Interviewer: The target is Rho GTPase-activating protein gacW from Dictyostelium discoideum.

Target sequence: VTLTDKAQINASTIELPPLVSRSIDLLMEQGISSVGIFRTCASATALKKIKTRFEAGEDIDLKAENVDVDTVAGVLKSYFRELPNPIFPENLHEYFFQAMRQSSNEEIIQSLKDIIDQLSPLECKMIKKLFHLLHLISLEKDVNMMSPENIAICWAPTFFRSFASELLPINSFMIVNYFDIF

Starting nanobody, numbered sequentially along the chain: QVQLVESGGGLVQPGGSLRLSCAASGFTFSSYAMTWVRQAPGKGPEWIANITSGGSTQRADSTKGRFTISRDNAKNTLYLQMTSLKPEDTALYYCAKGLDWMHEDYRGPGTQVTVSS

The two are predicted to dock like this:
């Protein structure tokens, strides 16, 4: 068994925080067709109620409680927004700029794969699951009114903080090319 | 101190047009991206459009073709030109400094747009 094999085994056994896994599963099931998902948000009151329960350690069955899609979407984005360390740390943002400057899609994809490989196993598992959802939403843009560009706008401040404006194109690229990158 | 003051809202019939303005002060307006957000009664905020410091724009797909964001850096003013208005566009419209519209500390009090049939 190689170090690579052990790392792959360890990644497959990592459990995501219930907030992340429950929210993404619900949205994959019920959110793909939702008009304006991530662009329209639930009220602050609705978000706070669900966030407080997760923060208290409750593993909420979002489907059984019929929690509204926009509330689930808002809770999920808030989780990543409020991480003590951003999911893409600022020291990686320069590499995203370098990826944007590559001359071919294949080079851009390889650069992005190299960036993803620098994330911890937990971070990588979360980001792969999240971008899978974002990709699926983008495929239904004629129904949900969420193009890759609109999804990227709604997530860029969460991913890239102060560089959100400059990194919009690479954010959109990652959503579109999910299967090649992740 | 950062101030954003919206104006130009009002009552308009379906199919009508409005031009919203956002007067900015207390920061170097030309150096920041700016965002329009709306909030209908009983609903959460909805991103409408943004414009970067360099003038590049992005617009929500649901209002694409009807709403146009622009800025005048010499006047420290952000604009939203709204056409073909629908009752669904009824909301409080406000501007925000930057692209993080859900968590921006600097936003204006808003201007009401009411589209009644």
């Amino acid at each position: 068994v190689t170090l690579t094999d052990k790392a792959q085994i360890n990644a497959s056994t990592i459990e995501l925080p219930p907030l992340v896994s429950r929210s993404i599963d619900l949205l994959m099931e019920q959110g793909i067709s939702s008009v304006g998902i991530f662009r329209t948000c639930a009220s602050a009151t609705a978000l706070k109620k669900i966030k407080t329960r997760f923060e208290a350690g409750e593993d909420i069955d979002l489907k059984a409680e019929n929690v509204d899609v926009d509330t689930v979407a808002g809770v999920l984005k808030s989780y990543f927004r409020e991480l003590p360390n951003p999911i893409f740390p600022e020291n990686l943002h320069e590499y995203f700029f370098q990826a944007m400057r590559q001359s071919s899609n294949e080079e851009i994809i390889q650069s992005l794969k190299d960036i993803i490989d620098q994330l911890s196993p937990l971070e990588c598992k979360m980001i792969k699951k999240l971008f899978h959802l974002l990709h699926l939403i983008s495929l239904e843009k004629d129904v949900n009114m969420m193009s890759p560009e609109n999804i990227a706008i709604c997530w860029a401040p969460t991913f890239f903080r102060s560089f959100a404006s400059e990194l919009l194109p690479i954010n959109s690229f990652m959503i579109v090319n999910y299967f090649d990158i992740f | 101190q950062v101030q954003l003051v919206e104006s130009g809202g009002g009552l308009v019939q379906p199919g009508g047009s409005l031009r919203l303005s956002c007067a900015a002060s207390g920061f170097t307006f030309s150096s920041y991206a700016m965002t329009w957000v709306r909030q209908a009664p009983g609903k959460g905020p909805e991103w409408i459009a943004n414009i970067t410091s360099g003038g590049s724009t992005q617009r929500a797909d649901s209002t694409k073709g009807r709403f146009t964001i622009s800025r005048d850096n010499a006047k420290n003013t952000l604009y939203l030109q709204m056409t073909s208005l629908k009752p669904e566009d009824t909301a409080l419209y406000y501007c925000a400094k930057g692209l993080d519209w859900m968590h921006e500390d600097y936003r204006g009090p808003g201007t009401q747009v009411t589209v009644s049939s």

Designer: All structures and outcomes here are computed predictions, with nothing measured.

Interviewer: The first step is N50K, in the binder's CDR2. What happens?

Designer: Computed binding goes down sharply. N50 only grazes the target's I153, and with lysine there the binder has no reliable placement. A long, charged side chain may be hard to fit beside that hydrophobic residue. The starting design remains the parent, the best so far on which each mutation is made.

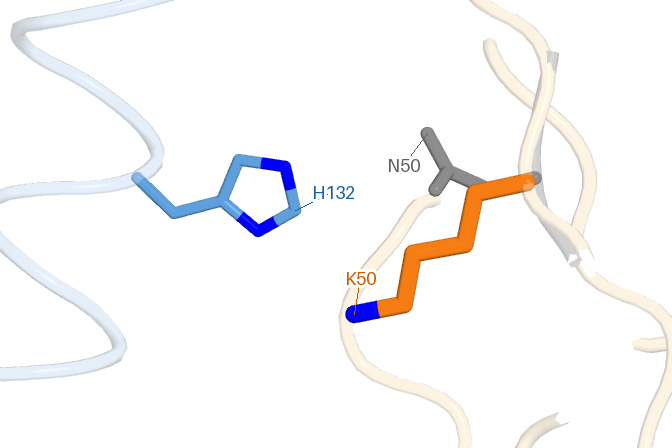
N50K near target H132, with the old binder laid onto the new pose, the old side chain gray, the new one orange and the target's residues blue. The close-ups each come from a single predicted structure, whose polar contacts are dashed; only those that persist from model to model count as bonds in the text.

Interviewer: And N50V, at the same position?

Designer: Predicted affinity is lower, so the parent stays. Valine does rest against target I153, and binder T52 and Q58 pick up contacts with target S165 and E149. However, binder G44 loses its backbone hydrogen bond to target C41, D61 its contact with target M145, and D100 its salt bridge to target R81. The local gain seems to cost more elsewhere.

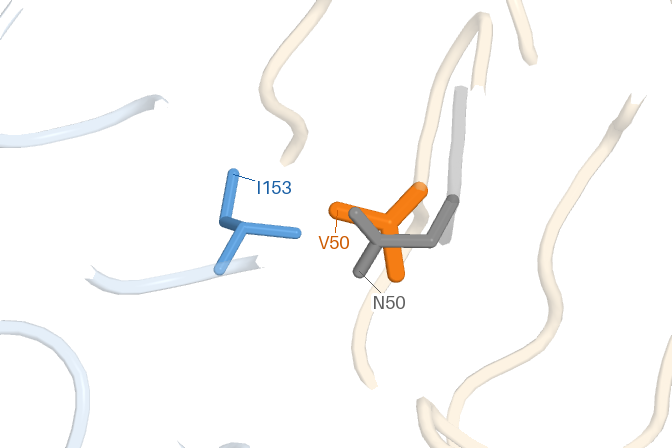
N50V beside target I153.

Interviewer: What about N50S?

Designer: Computed binding goes up, and N50S is carried forward. Serine sits against target I153, and L99 in the binder's CDR3 now reaches that residue too. Since valine also touches I153, contact alone isn't the explanation. The smaller side chain probably lets the surfaces settle together.

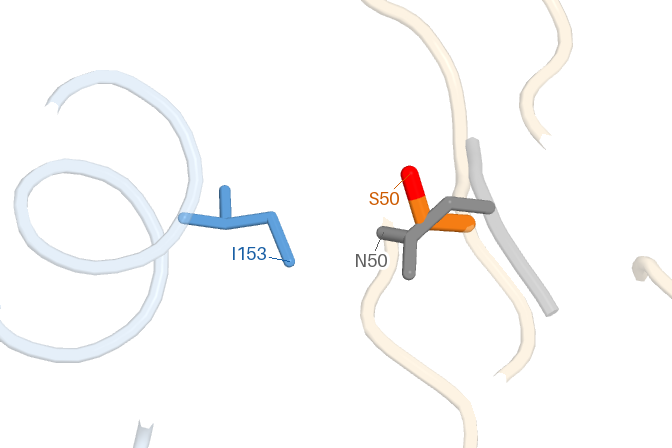
N50S beside target I153.

Interviewer: How does M102L/H103Q, in CDR3, fare?

Designer: Predicted affinity is far lower, and the pair is dropped. In the parent, M102 lies against target C41 and H103 just brushes target R81. The variant's position on the target is too uncertain to read contacts from, and neither mutation can be blamed alone.

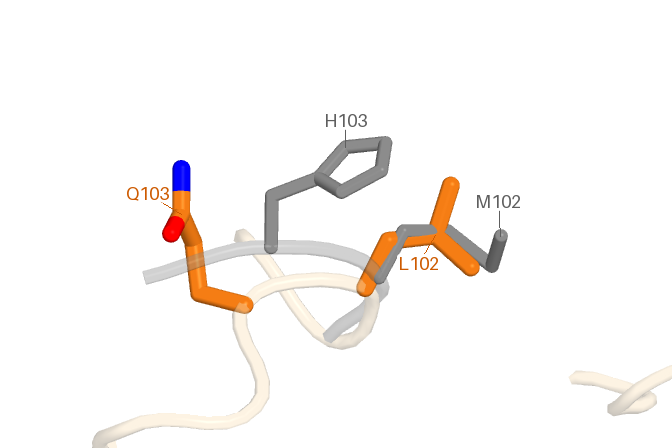
M102L/H103Q, with the old binder laid onto the new pose and no target residue near enough to draw.

Interviewer: What comes of S50T/L99E?

Designer: A large drop in computed binding, so the parent stands. S50 touches target I153, while L99 lies across a mostly nonpolar target patch of I153, A164, S165 and L168. No dependable complex emerges for the variant. Burying glutamate's charge there could be costly, and threonine's extra methyl could crowd position 50, but this step doesn't separate the two.

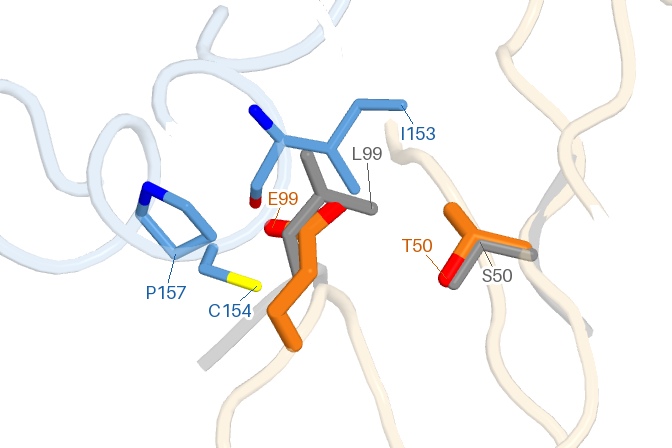
S50T/L99E with target I153, C154 and P157, the old binder overlaid on the new pose.

Interviewer: And M102V by itself?

Designer: Computed binding goes down steeply, and methionine stays. With valine replacing the side chain that meets target C41, the binder cannot be placed with confidence. Being hydrophobic is apparently not enough here, and a short, branched residue may lack the reach or flexibility.

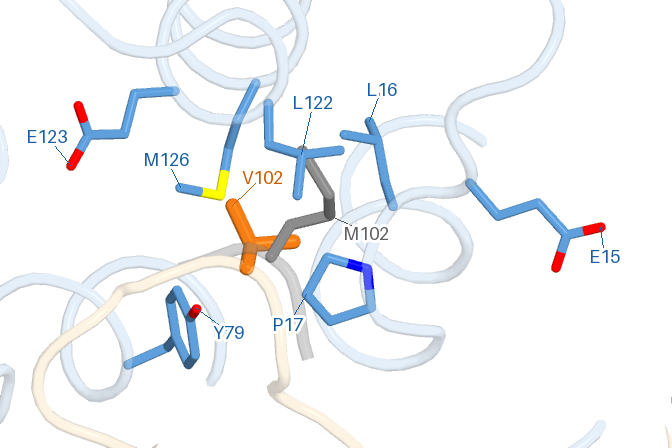
M102V with target residues including E15, Y79 and L122, the old binder overlaid on the new pose.

Interviewer: What does M102E/H103Y do?

Designer: Predicted affinity is higher, and both mutations enter the parent. E102 keeps the contact with target C41 and adds a salt bridge to target K77. Y103 leans on target R81, which histidine hardly reached. A flexible acid and a broad aromatic ring both plausibly suit this basic stretch of helix, though the credit can't be divided between them.

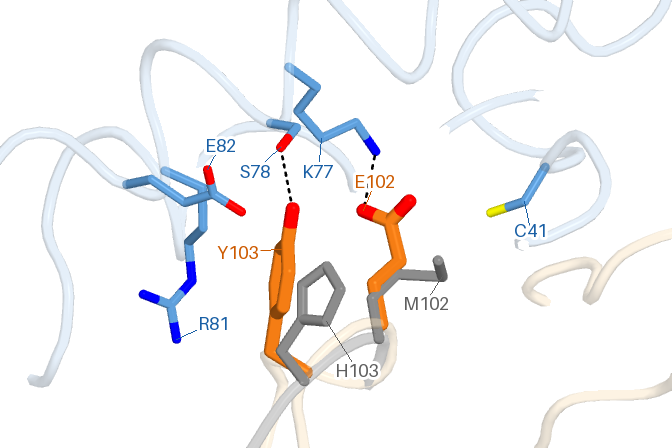
M102E/H103Y among target C41, K77, S78, R81 and E82.

Interviewer: Back in CDR2, how about Q58R?

Designer: That gives a much lower predicted affinity and isn't kept. Q58 lies against target E149 and I153, whereas the arginine variant has no trustworthy binding geometry. One might expect arginine to pair with E149, so the contacts don't explain the result. Its length or charge may fit poorly.

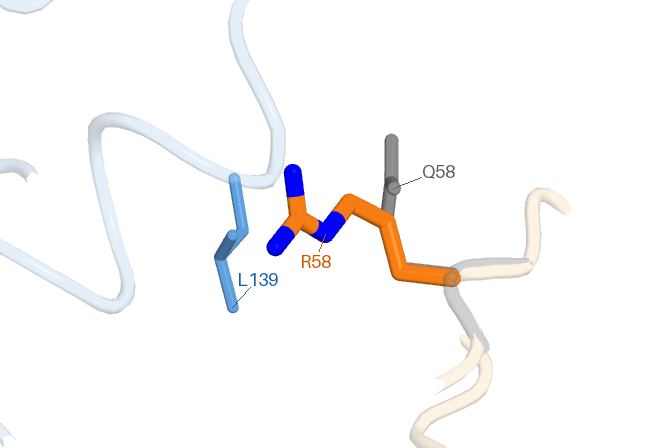
Q58R near target L139, with the old binder laid onto the new pose.

Interviewer: What is the effect of Q58Y/D100Y?

Designer: Computed binding is about level, and the parent is retained. Y58 keeps glutamine's contacts and adds target L168. In CDR3, Y100 stays against target P157 but trades the salt bridge with R81 for contact with target R161, including a hydrogen bond to its backbone. Binder E102 now pairs with R81, while losing its close packing against C41 and K77. The gains and losses may simply cancel.

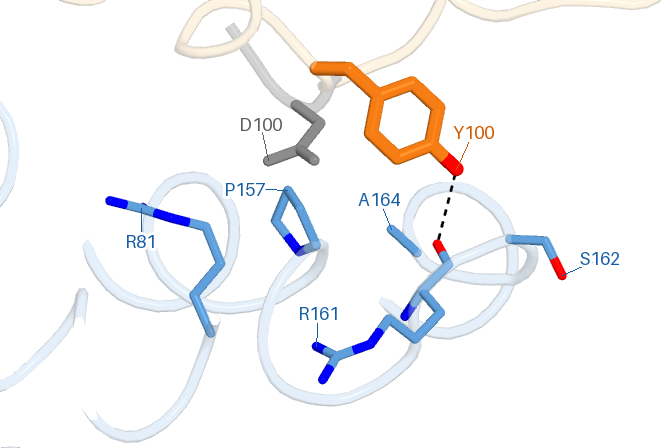
D100Y with target R81, P157, R161, S162 and A164.

Interviewer: And Q58N?

Designer: Predicted affinity hardly moves, so glutamine stays. The shorter amide still meets target I153 but no longer reaches E149. That suggests merely touching E149 contributes little.

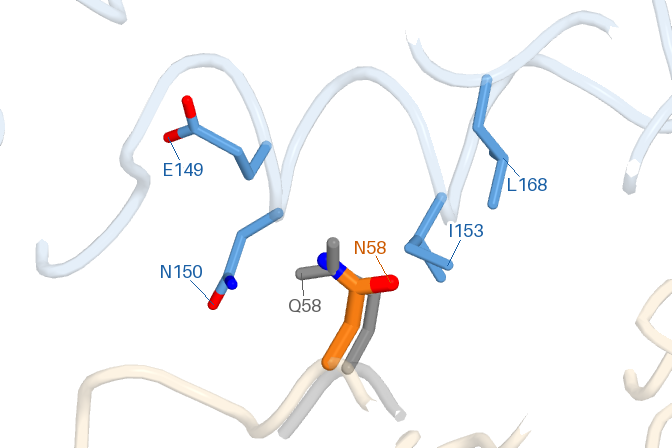
Q58N with target E149, N150, I153 and L168.

Interviewer: How does Q58H compare with the parent?

Designer: Computed binding goes up, making this the new parent. Histidine keeps the contact with target I153, extends to L168 and forms a hydrogen bond with E149. A compact ring with polar nitrogens seems well matched to a spot where hydrophobic residues border an acid. Tyrosine also reaches L168, but its pairing with D100Y prevents a clean comparison.

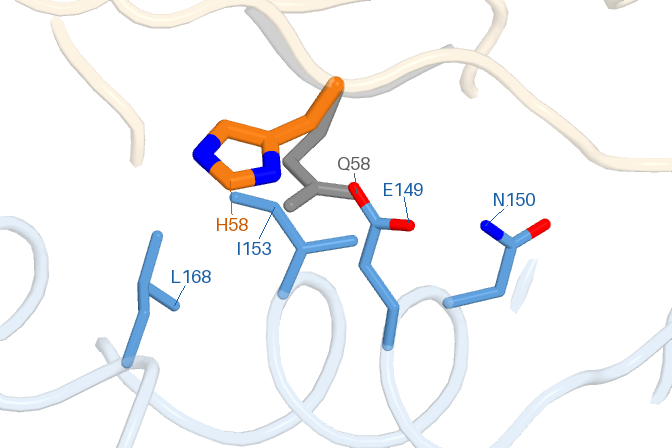
Q58H with target E149, N150, I153 and L168.

Interviewer: What happens with Y103E, in CDR3?

Designer: There is little change in predicted affinity, and Y103 is kept. Glutamate forms a salt bridge with target R81 in place of the ring's packing. Elsewhere, binder G44 gains a backbone hydrogen bond to target C41 and W47 meets target C154, while L99 loses touch with target I153. Arginine has both a charge and a flat surface, so it may accept either kind of partner.

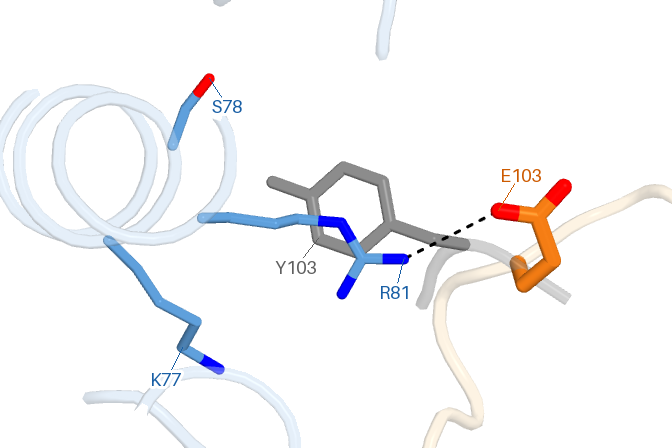
Y103E with target K77, S78 and R81.

Interviewer: What about H58V/L99Q?

Designer: Computed binding falls a long way, and neither mutation is adopted. In the parent, H58 engages target E149, I153 and L168, and L99 covers target I153, A164 and S165. The variant yields no credible arrangement. Valine cannot supply histidine's hydrogen bond, and glutamine brings a polar group to a largely nonpolar patch, so either or both could be responsible.

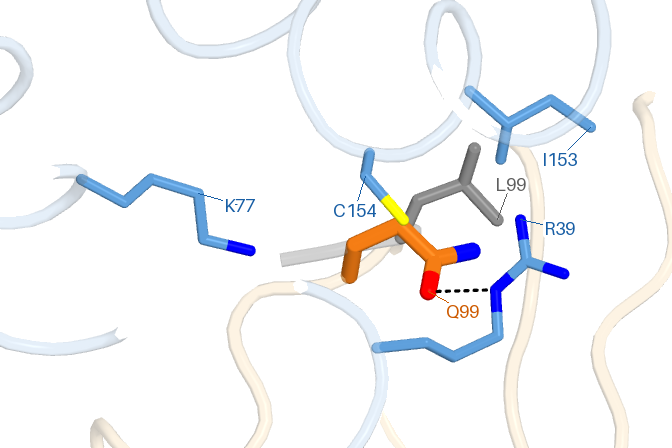
L99Q with target R39, K77, I153 and C154, the old binder overlaid on the new pose.

Interviewer: And T52Q/L99I, across CDR2 and CDR3?

Designer: Predicted affinity is slightly higher, and both are kept. T52 only skims target S165, while the longer Q52 forms hydrogen bonds with its side chain and backbone. I99 still covers target A164 and S165, and exchanges I153 for P157 and L168. The backbone bond from binder G44 to target C41 also returns. The small gain could come from either mutation.

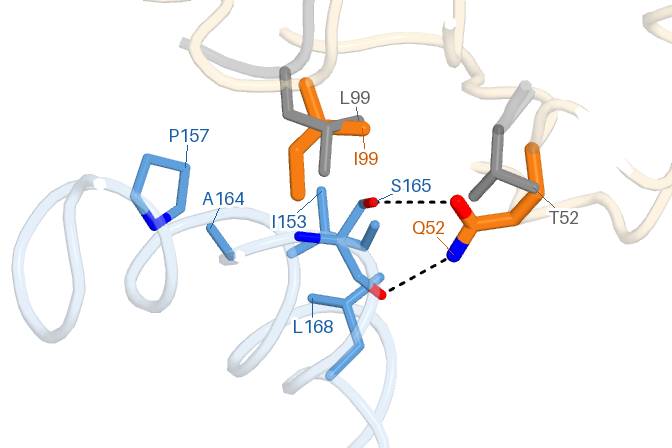
T52Q/L99I with target I153, P157, A164, S165 and L168.

Interviewer: Which design is best overall?

Designer: The one carrying N50S/T52Q/Q58H/L99I/M102E/H103Y. Its predicted affinity is far higher than the starting design's, and its interface is modelled with confidence.

Its sequence is: QVQLVESGGGLVQPGGSLRLSCAASGFTFSSYAMTWVRQAPGKGPEWIASIQSGGSTHRADSTKGRFTISRDNAKNTLYLQMTSLKPEDTALYYCAKGIDWEYEDYRGPGTQVTVSS

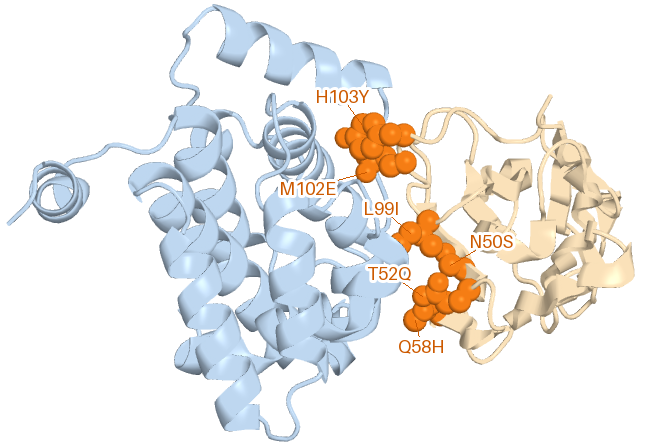
The whole final complex, with the target pale blue, the binder pale orange and the side chains that differ from the start as orange spheres.

Interviewer: So what does this target want from a binder?

Designer: The predictions favor an interface that rests heavily on the nanobody's framework. Binder G44, P45 and W47 make backbone hydrogen bonds with the target loop bearing R39 and C41. Binder E46 forms a salt bridge with R39, S62 hydrogen bonds to it, and the W47 ring lies against target R39, N150 and I153. Binder D61 hydrogen bonds to target S147 and N150. These positions are never varied, so their importance is inferred from contacts.

In CDR2, the predictions favor a small serine at 50 and histidine at 58, against target I153 and L168. The histidine's bond to E149 is absent from the final model, so its packing may matter more. Glutamine at 52 can reach target S165.

In CDR3, they favor leucine or isoleucine at 99 for the patch around target A164, and acidic or aromatic residues facing the basic helix. Binder E102 pairs with target K77, D100 pairs with target R81, and tyrosine or glutamate serves about equally at 103.

The clearest things to avoid, for predicted affinity, are lysine or valine at 50, arginine at 58 and valine at 102. Charged or polar residues at 99 also look unfavorable, though that evidence comes only from paired mutations.